User: The target is the arsenical resistance operon repressor from Anaeromyxobacter.

Target sequence: MPVQLTDDEFCSIARALADPQRCEILRRAAAEGEVACSQLVEGVALCQSTVSHHLKELVGAQLLERRREGHFAYFRLRRDVMEAYLEELRTRTLAPPPPRKPAESRARGA

Starting binder: MSLKEKRLYLYSLAYQLDENIEELISKELDKELEKKGIKLYNSFNKEHEKIKGNLSEEIIEKFKKEILSFIDEYKEVKKRKENQ

Predicted starting complex, target first:
Amino acid sequence: MPVQLTDDEFCSIARALADPQRCEILRRAAAEGEVACSQLVEGVALCQSTVSHHLKELVGAQLLERRREGHFAYFRLRRDVMEAYLEELRTRTLAPPPPRKPAESRARGA
Amino acid sequence: MSLKEKRLYLYSLAYQLDENIEELISKELDKELEKKGIKLYNSFNKEHEKIKGNLSEEIIEKFKKEILSFIDEYKEVKKRKENQ
Repeated sequence: MPVQLTDDEFCSIARALADPQRCEILRRAAAEGEVACSQLVEGVALCQSTVSHHLKELVGAQLLERRREGHFAYFRLRRDVMEAYLEELRTRTLAPPPPRKPAESRARGA
Repeated sequence: MSLKEKRLYLYSLAYQLDENIEELISKELDKELEKKGIKLYNSFNKEHEKIKGNLSEEIIEKFKKEILSFIDEYKEVKKRKENQ
């Protein structure tokens, strides 16, 4: 199970998220557990080619995984990938520096 | 089968068509079938957008038949190429 992202993977996810329609698709996938492409086309008022393109982008970024059953394609959010992306983004931008180890604290003043 | 269920099935077939076209392009399996698929997919998307997804049963059946026929042709091309 991948829990670490390369720089290329991190950037790929960031590019995939930079679209409000793809974010809405992800929201639906998270809320429903699994969504069919047909249900998205029916429900989000987008044409077939636009939905298909967004799904390919999200699968390519590893944010969705595709499962087939006959002619139906189903998509599930890769929560592990999303968690890894969010943690990496937080670490790069918002997390404070790591705390000093106890050995470093002793050197500091003890 | 309700009209909504018929639409949902058609949309699933359209997704399969798009994937089949992408494989034809990427692996250069059959240029004529590739062009046929692109024309069909564009025709479907144009019609779908024109009436904002409110496809009549007649239009649904038309595209369903055409896309299923294409998928059968695609399977035959794949089978021939795998046997080479």

Expert: All structures and changes in binding discussed here are predictions, not measurements.

User: The first trial makes R7H and N45L in the binder. Arg7 forms a salt bridge with target Glu42, and Asn45 hydrogen-bonds to the backbone of target Gln48 and Ser49. What happens?

Expert: The variant ranks far worse than the start, which remains the baseline. No reliable binding geometry emerges. Histidine is mostly uncharged and leucine's side chain cannot hydrogen-bond, so both polar links probably suffer.

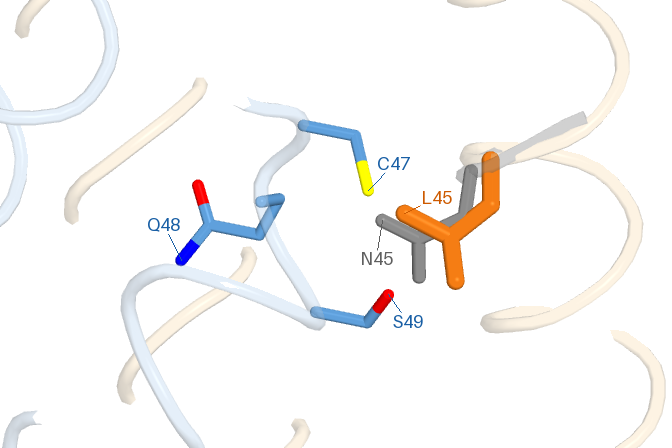
N45L overlaid on the baseline pose, with the old side chain gray, the new one orange, and target Gln48 and Ser49 blue. The close-ups each come from a single predicted structure, whose polar contacts are dashed; the text follows the consensus of the predictions, so the two can differ.

User: What about L13H and Y15Q? Leu13 rests against target His71, and Tyr15 against target Cys37, Ser52, Ala73 and Phe75.

Expert: The predicted effect is strongly negative. The binder's placement becomes uncertain, perhaps because both substitutions remove nonpolar surface.

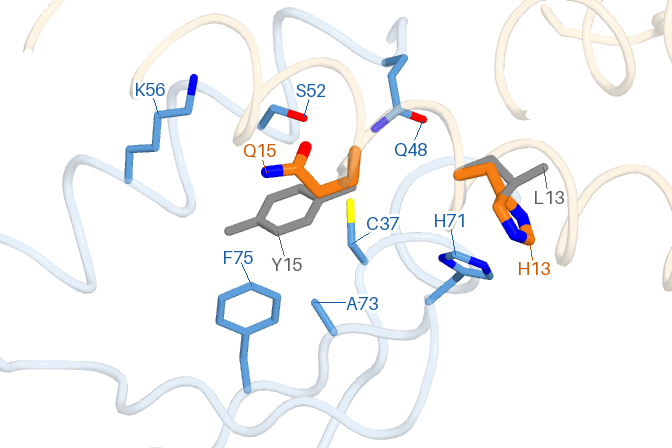
Y15Q and L13H overlaid on the baseline pose near target Cys37, His71 and Phe75.

User: And R7K with N45Y, changing the links to target Glu42, Gln48 and Ser49?

Expert: This pair ranks worse, with no dependable pose. Lysine keeps the charge but has less reach, and tyrosine may be too bulky to replace asparagine against the backbone.

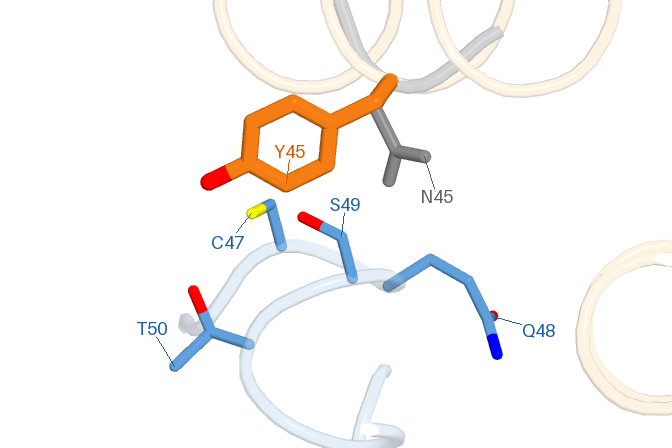
N45Y overlaid on the baseline pose near target Gln48 and Ser49.

User: Next come Y15H and Q16E. Tyr15 occupies the patch around target Cys37, and Gln16 hydrogen-bonds to target Arg68.

Expert: These are predicted to stabilize the complex, and both enter the baseline. His15 gives up target Ala73 and Phe75 but still touches Cys37 and gains a hydrogen bond to Ser52. Glu16 forms a salt bridge with target Arg68 and a hydrogen bond to His71. Better polar pairing is the likely reason, though neither substitution can be credited alone.

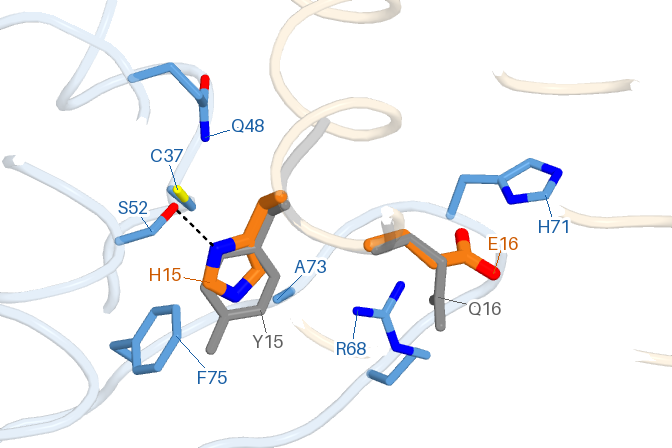
Y15H and Q16E with target Ser52, Arg68 and His71.

User: How do Y41H and N45E fare? Tyr41 lies against target Gln48 and Ser49, and Asn45 bonds to the latter's backbone.

Expert: They rank far worse, and the binder has no clear placement. A smaller ring may pack less well, and glutamate lacks asparagine's hydrogen-bond donor.

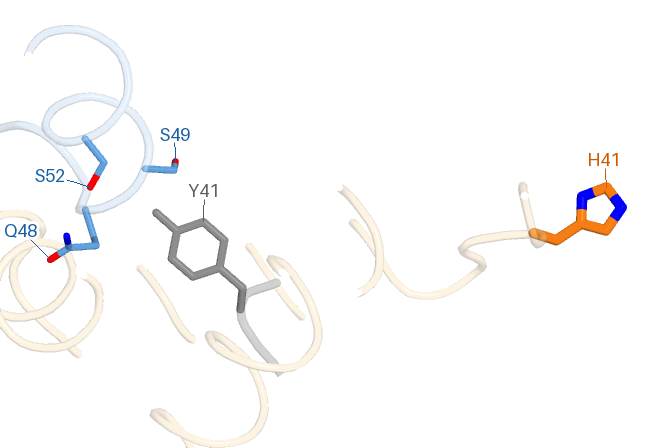
Y41H overlaid on the baseline pose near target Gln48 and Ser49.

User: What of H15F and E22G? His15 bonds to target Ser52, and Glu22 pairs with target Lys56.

Expert: They are predicted to destabilize the complex greatly. Phe15 reaches target Leu55, Ala73 and Phe75 but loses the hydrogen bond. Gly22 loses the salt bridge and may loosen the first helix.

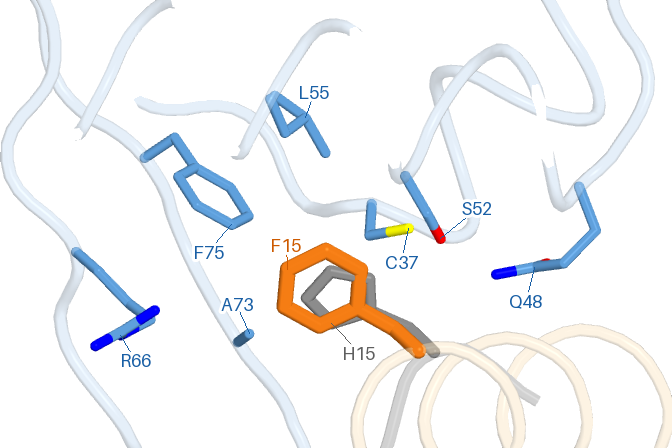
H15F with target Ser52, Leu55 and Phe75.

User: Consider L13H and Y41S, where Leu13 touches target His71 and Tyr41 touches target Gln48 and Ser49.

Expert: The result ranks far worse. Without a trustworthy pose, lost packing on both helices is only a plausible explanation.

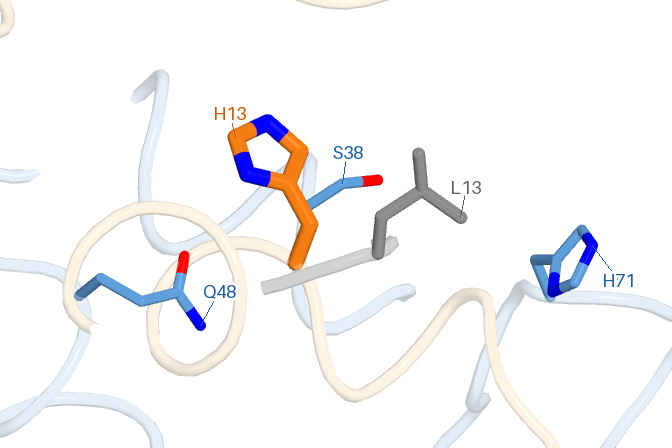
L13H overlaid on the baseline pose near target His71.

User: And E16N with D30E? Glu16 engages target Arg68 and His71, while Asp30, in a loop, makes no lasting contact.

Expert: The predicted effect is sharply negative. Asn16 hydrogen-bonds to both partners but cannot form the salt bridge, and Glu30 stays out of the interface. That suggests the charge at 16 matters, although a loop effect is possible.

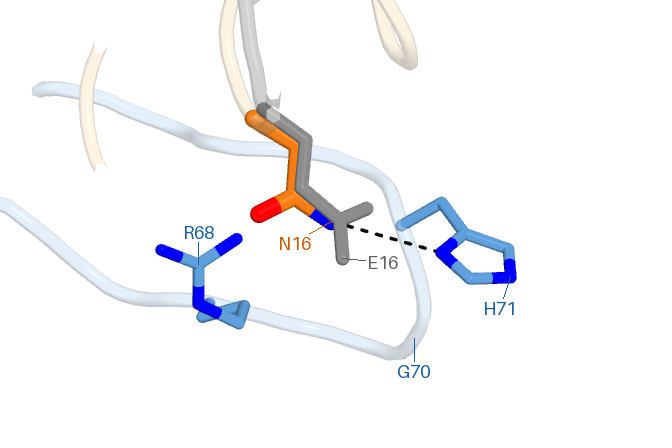
E16N with target Arg68 and His71.

User: What do L13V and N45H do? Leu13 meets target His71, and Asn45 the backbone of target Ser49.

Expert: They rank worse. Val13 keeps its contact, while His45 bonds to target Gln48 instead. Binder Asp18 gains hydrogen bonds, but Phe44 and His48 lose packing, so the second helix may sit less well.

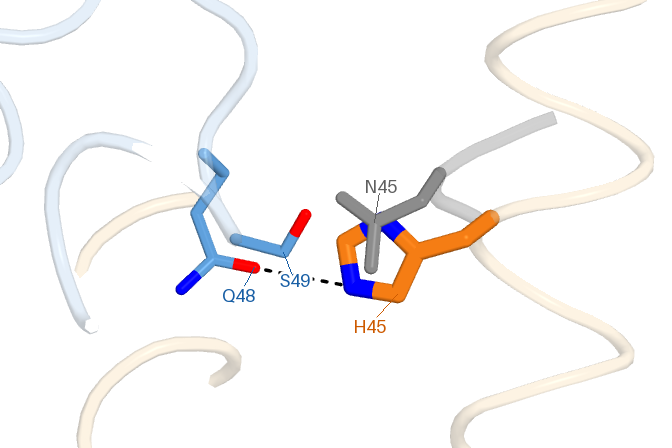
N45H with target Gln48 and Ser49.

User: How about Y9F and F44Y? Tyr9 lies against target His71 and Phe72, and Phe44 against target Gln48.

Expert: The predicted effect is positive, and both join the baseline. Phe9 keeps the same partners without a hydroxyl. Tyr44 adds a hydrogen bond to target Gln48, as does the backbone of binder Tyr11. Securing that glutamine may help, but the substitutions are not tested separately.

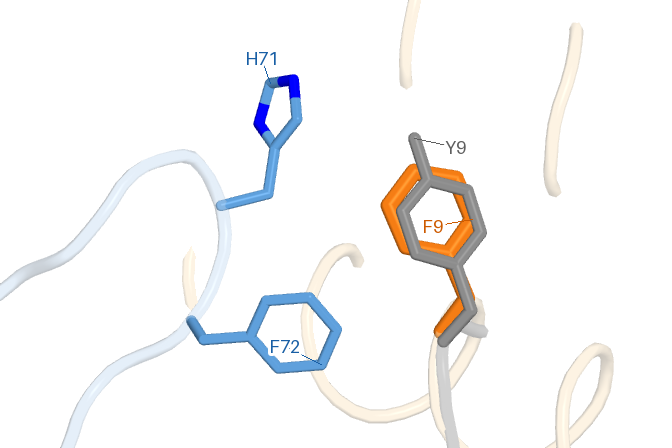
Y9F with target His71 and Phe72.

User: Next are R7K and H15F. Arg7 pairs with target Glu42, and His15 contacts target Cys37 and Ser52.

Expert: The combination is predicted to destabilize the complex. Lys7 only grazes Glu42, and Phe15 packs more widely without bonding to Ser52. The extra packing apparently cannot replace the polar links.

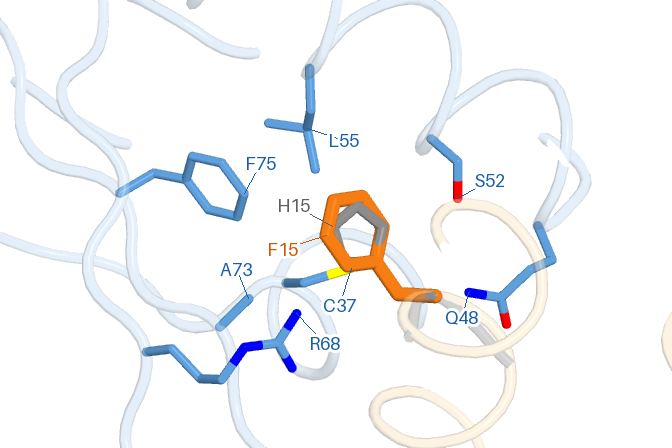
H15F with target Cys37, Ser52 and Leu55.

User: What if H15F comes with K4E? His15 has its bond to target Ser52, while Lys4 just brushes target Glu42.

Expert: That ranks far worse. Phe15 again forfeits the bond, and Glu4 puts a negative charge near Glu42, probably adding repulsion.

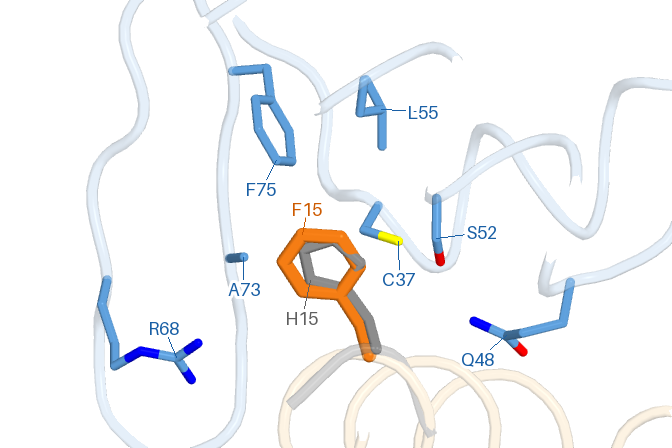
H15F with target Ser52, Ala73 and Phe75.

User: And F9Y with H15Y? Phe9 touches target His71 and Phe72, and His15 target Cys37 and Ser52.

Expert: Restoring both tyrosines has a negative predicted effect. Tyr9 keeps the same partners, while Tyr15 trades the Ser52 bond for broader packing. As with phenylalanine, this suggests the bond is worth more.

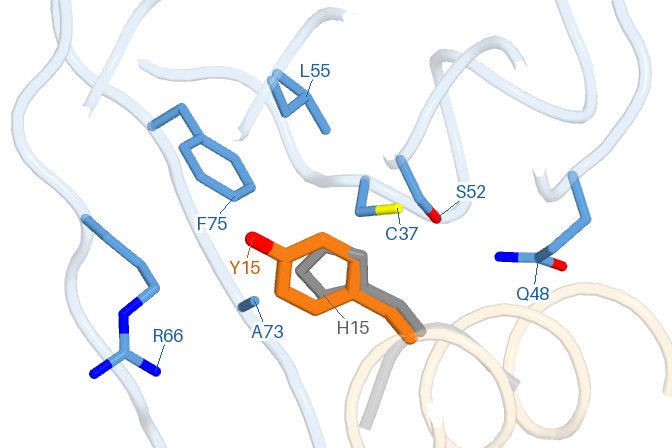
H15Y with target Ser52, Leu55 and Phe75.

User: What about Y44L and N45H? Tyr44 bonds to target Gln48, and Asn45 to the backbone of target Ser49.

Expert: They are predicted to destabilize the complex severely. His45 still bonds to Ser49, but Leu44 loses contact and binder Tyr11 loses its bond to Gln48. Releasing that glutamine is a likely cost.

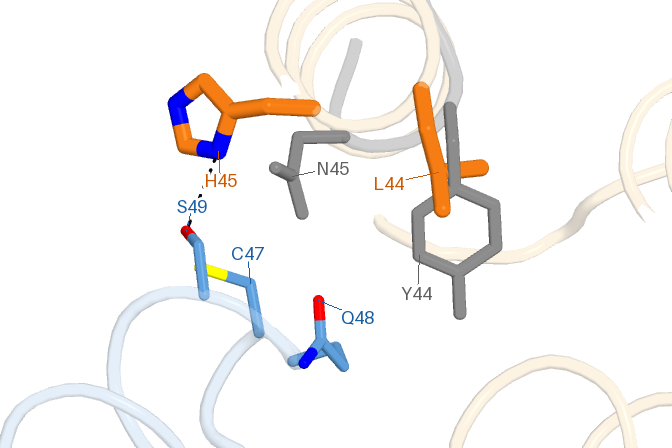
N45H and Y44L with target Gln48 and Ser49.

User: How do L13F and E19L compare? Leu13 touches target His71, and Glu19 bridges target Arg66 and Arg68.

Expert: They rank far worse. Leu19 touches Arg66 but offers no countercharge. Phe13 contacts His71 while binder Phe9 and Ile71 lose it, so crowding may compound the missing salt bridges.

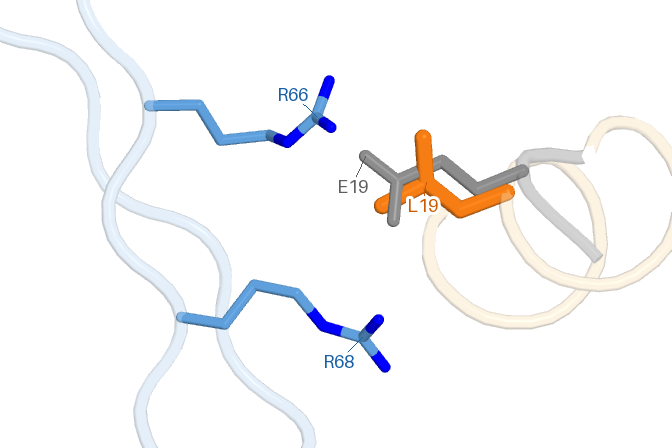
E19L with target Arg66 and Arg68.

User: Consider D18E and H48Y. Asp18 hardly reaches target Ser52, and binder His48 rests on target Cys47 and Gln48.

Expert: The predicted effect is negative. Yet Glu18 gains a salt bridge with target Lys56, and Tyr48 touches target Val41 and Cys47 and bonds to the Leu46 backbone. The contacts do not explain this result.

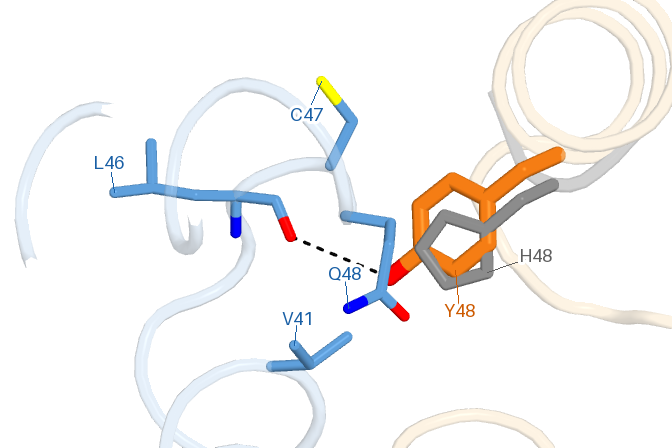
H48Y with target Val41, Leu46 and Cys47.

User: And E19D with E22K? Glu19 pairs with target Arg66 and Arg68, and Glu22 with target Lys56.

Expert: This variant ranks far worse and cannot be placed reliably. Aspartate may fall short of the arginines, and Lys22 probably repels Lys56.

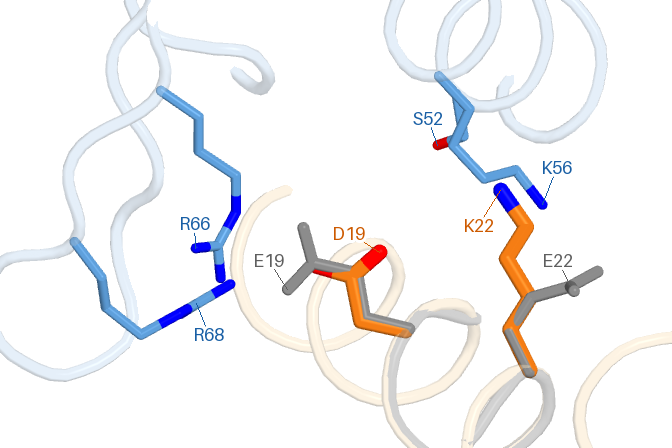
E19D and E22K overlaid on the baseline pose near target Lys56, Arg66 and Arg68.

User: What of L8Y and Y41N? Leu8 sits against target Ser38 and Glu42, and Tyr41 against target Ser49.

Expert: The predicted effect is strongly negative, and the pose is uncertain. Tyr8 may be too large for its site, and Asn41 too small to preserve the packing.

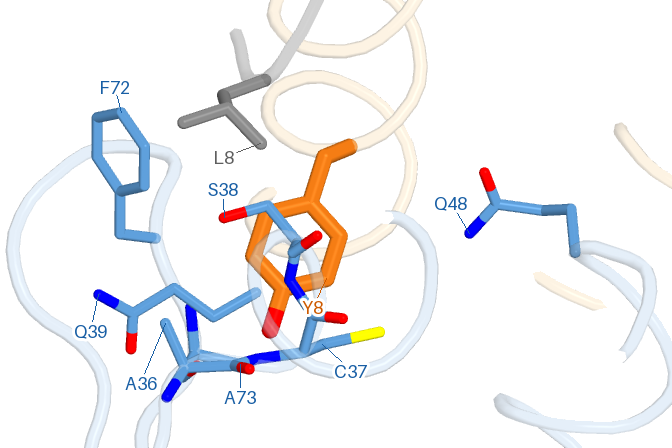
L8Y overlaid on the baseline pose near target Ser38 and Phe72.

User: Which design is best overall?

Expert: The baseline carrying Y9F, Y15H, Q16E and F44Y. It ranks far better than the start, and its interface is predicted with confidence.

Final binder: MSLKEKRLFLYSLAHELDENIEELISKELDKELEKKGIKLYNSYNKEHEKIKGNLSEEIIEKFKKEILSFIDEYKEVKKRKENQ

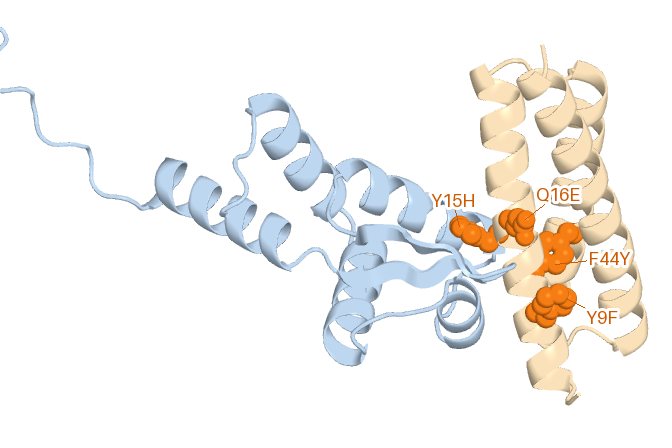
The final complex, with the target pale blue, the binder pale orange and the substituted side chains as orange spheres.

User: What does this target want from a binder?

Expert: The predictions favor glutamates at binder positions 16, 19 and 22, facing target Arg68, Arg66 and Lys56, and arginine at 7 opposite target Glu42. At 15, they favor histidine, which bonds to target Ser52, over larger rings. Binder Leu8 and Tyr11 cover target Ser38, while Phe9 and Leu13 supply nonpolar packing around target His71. On the second helix, Tyr41, Tyr44 and Asn45 hold target Gln48 and Ser49 through packing and hydrogen bonds.

Because the substitutions come in pairs, each preference is an inference. The predictions argue against removing those acidic charges, placing like charges together, shrinking the aromatics at 41 and 44, replacing Asn45, or trading a well-placed hydrogen bond for bulk.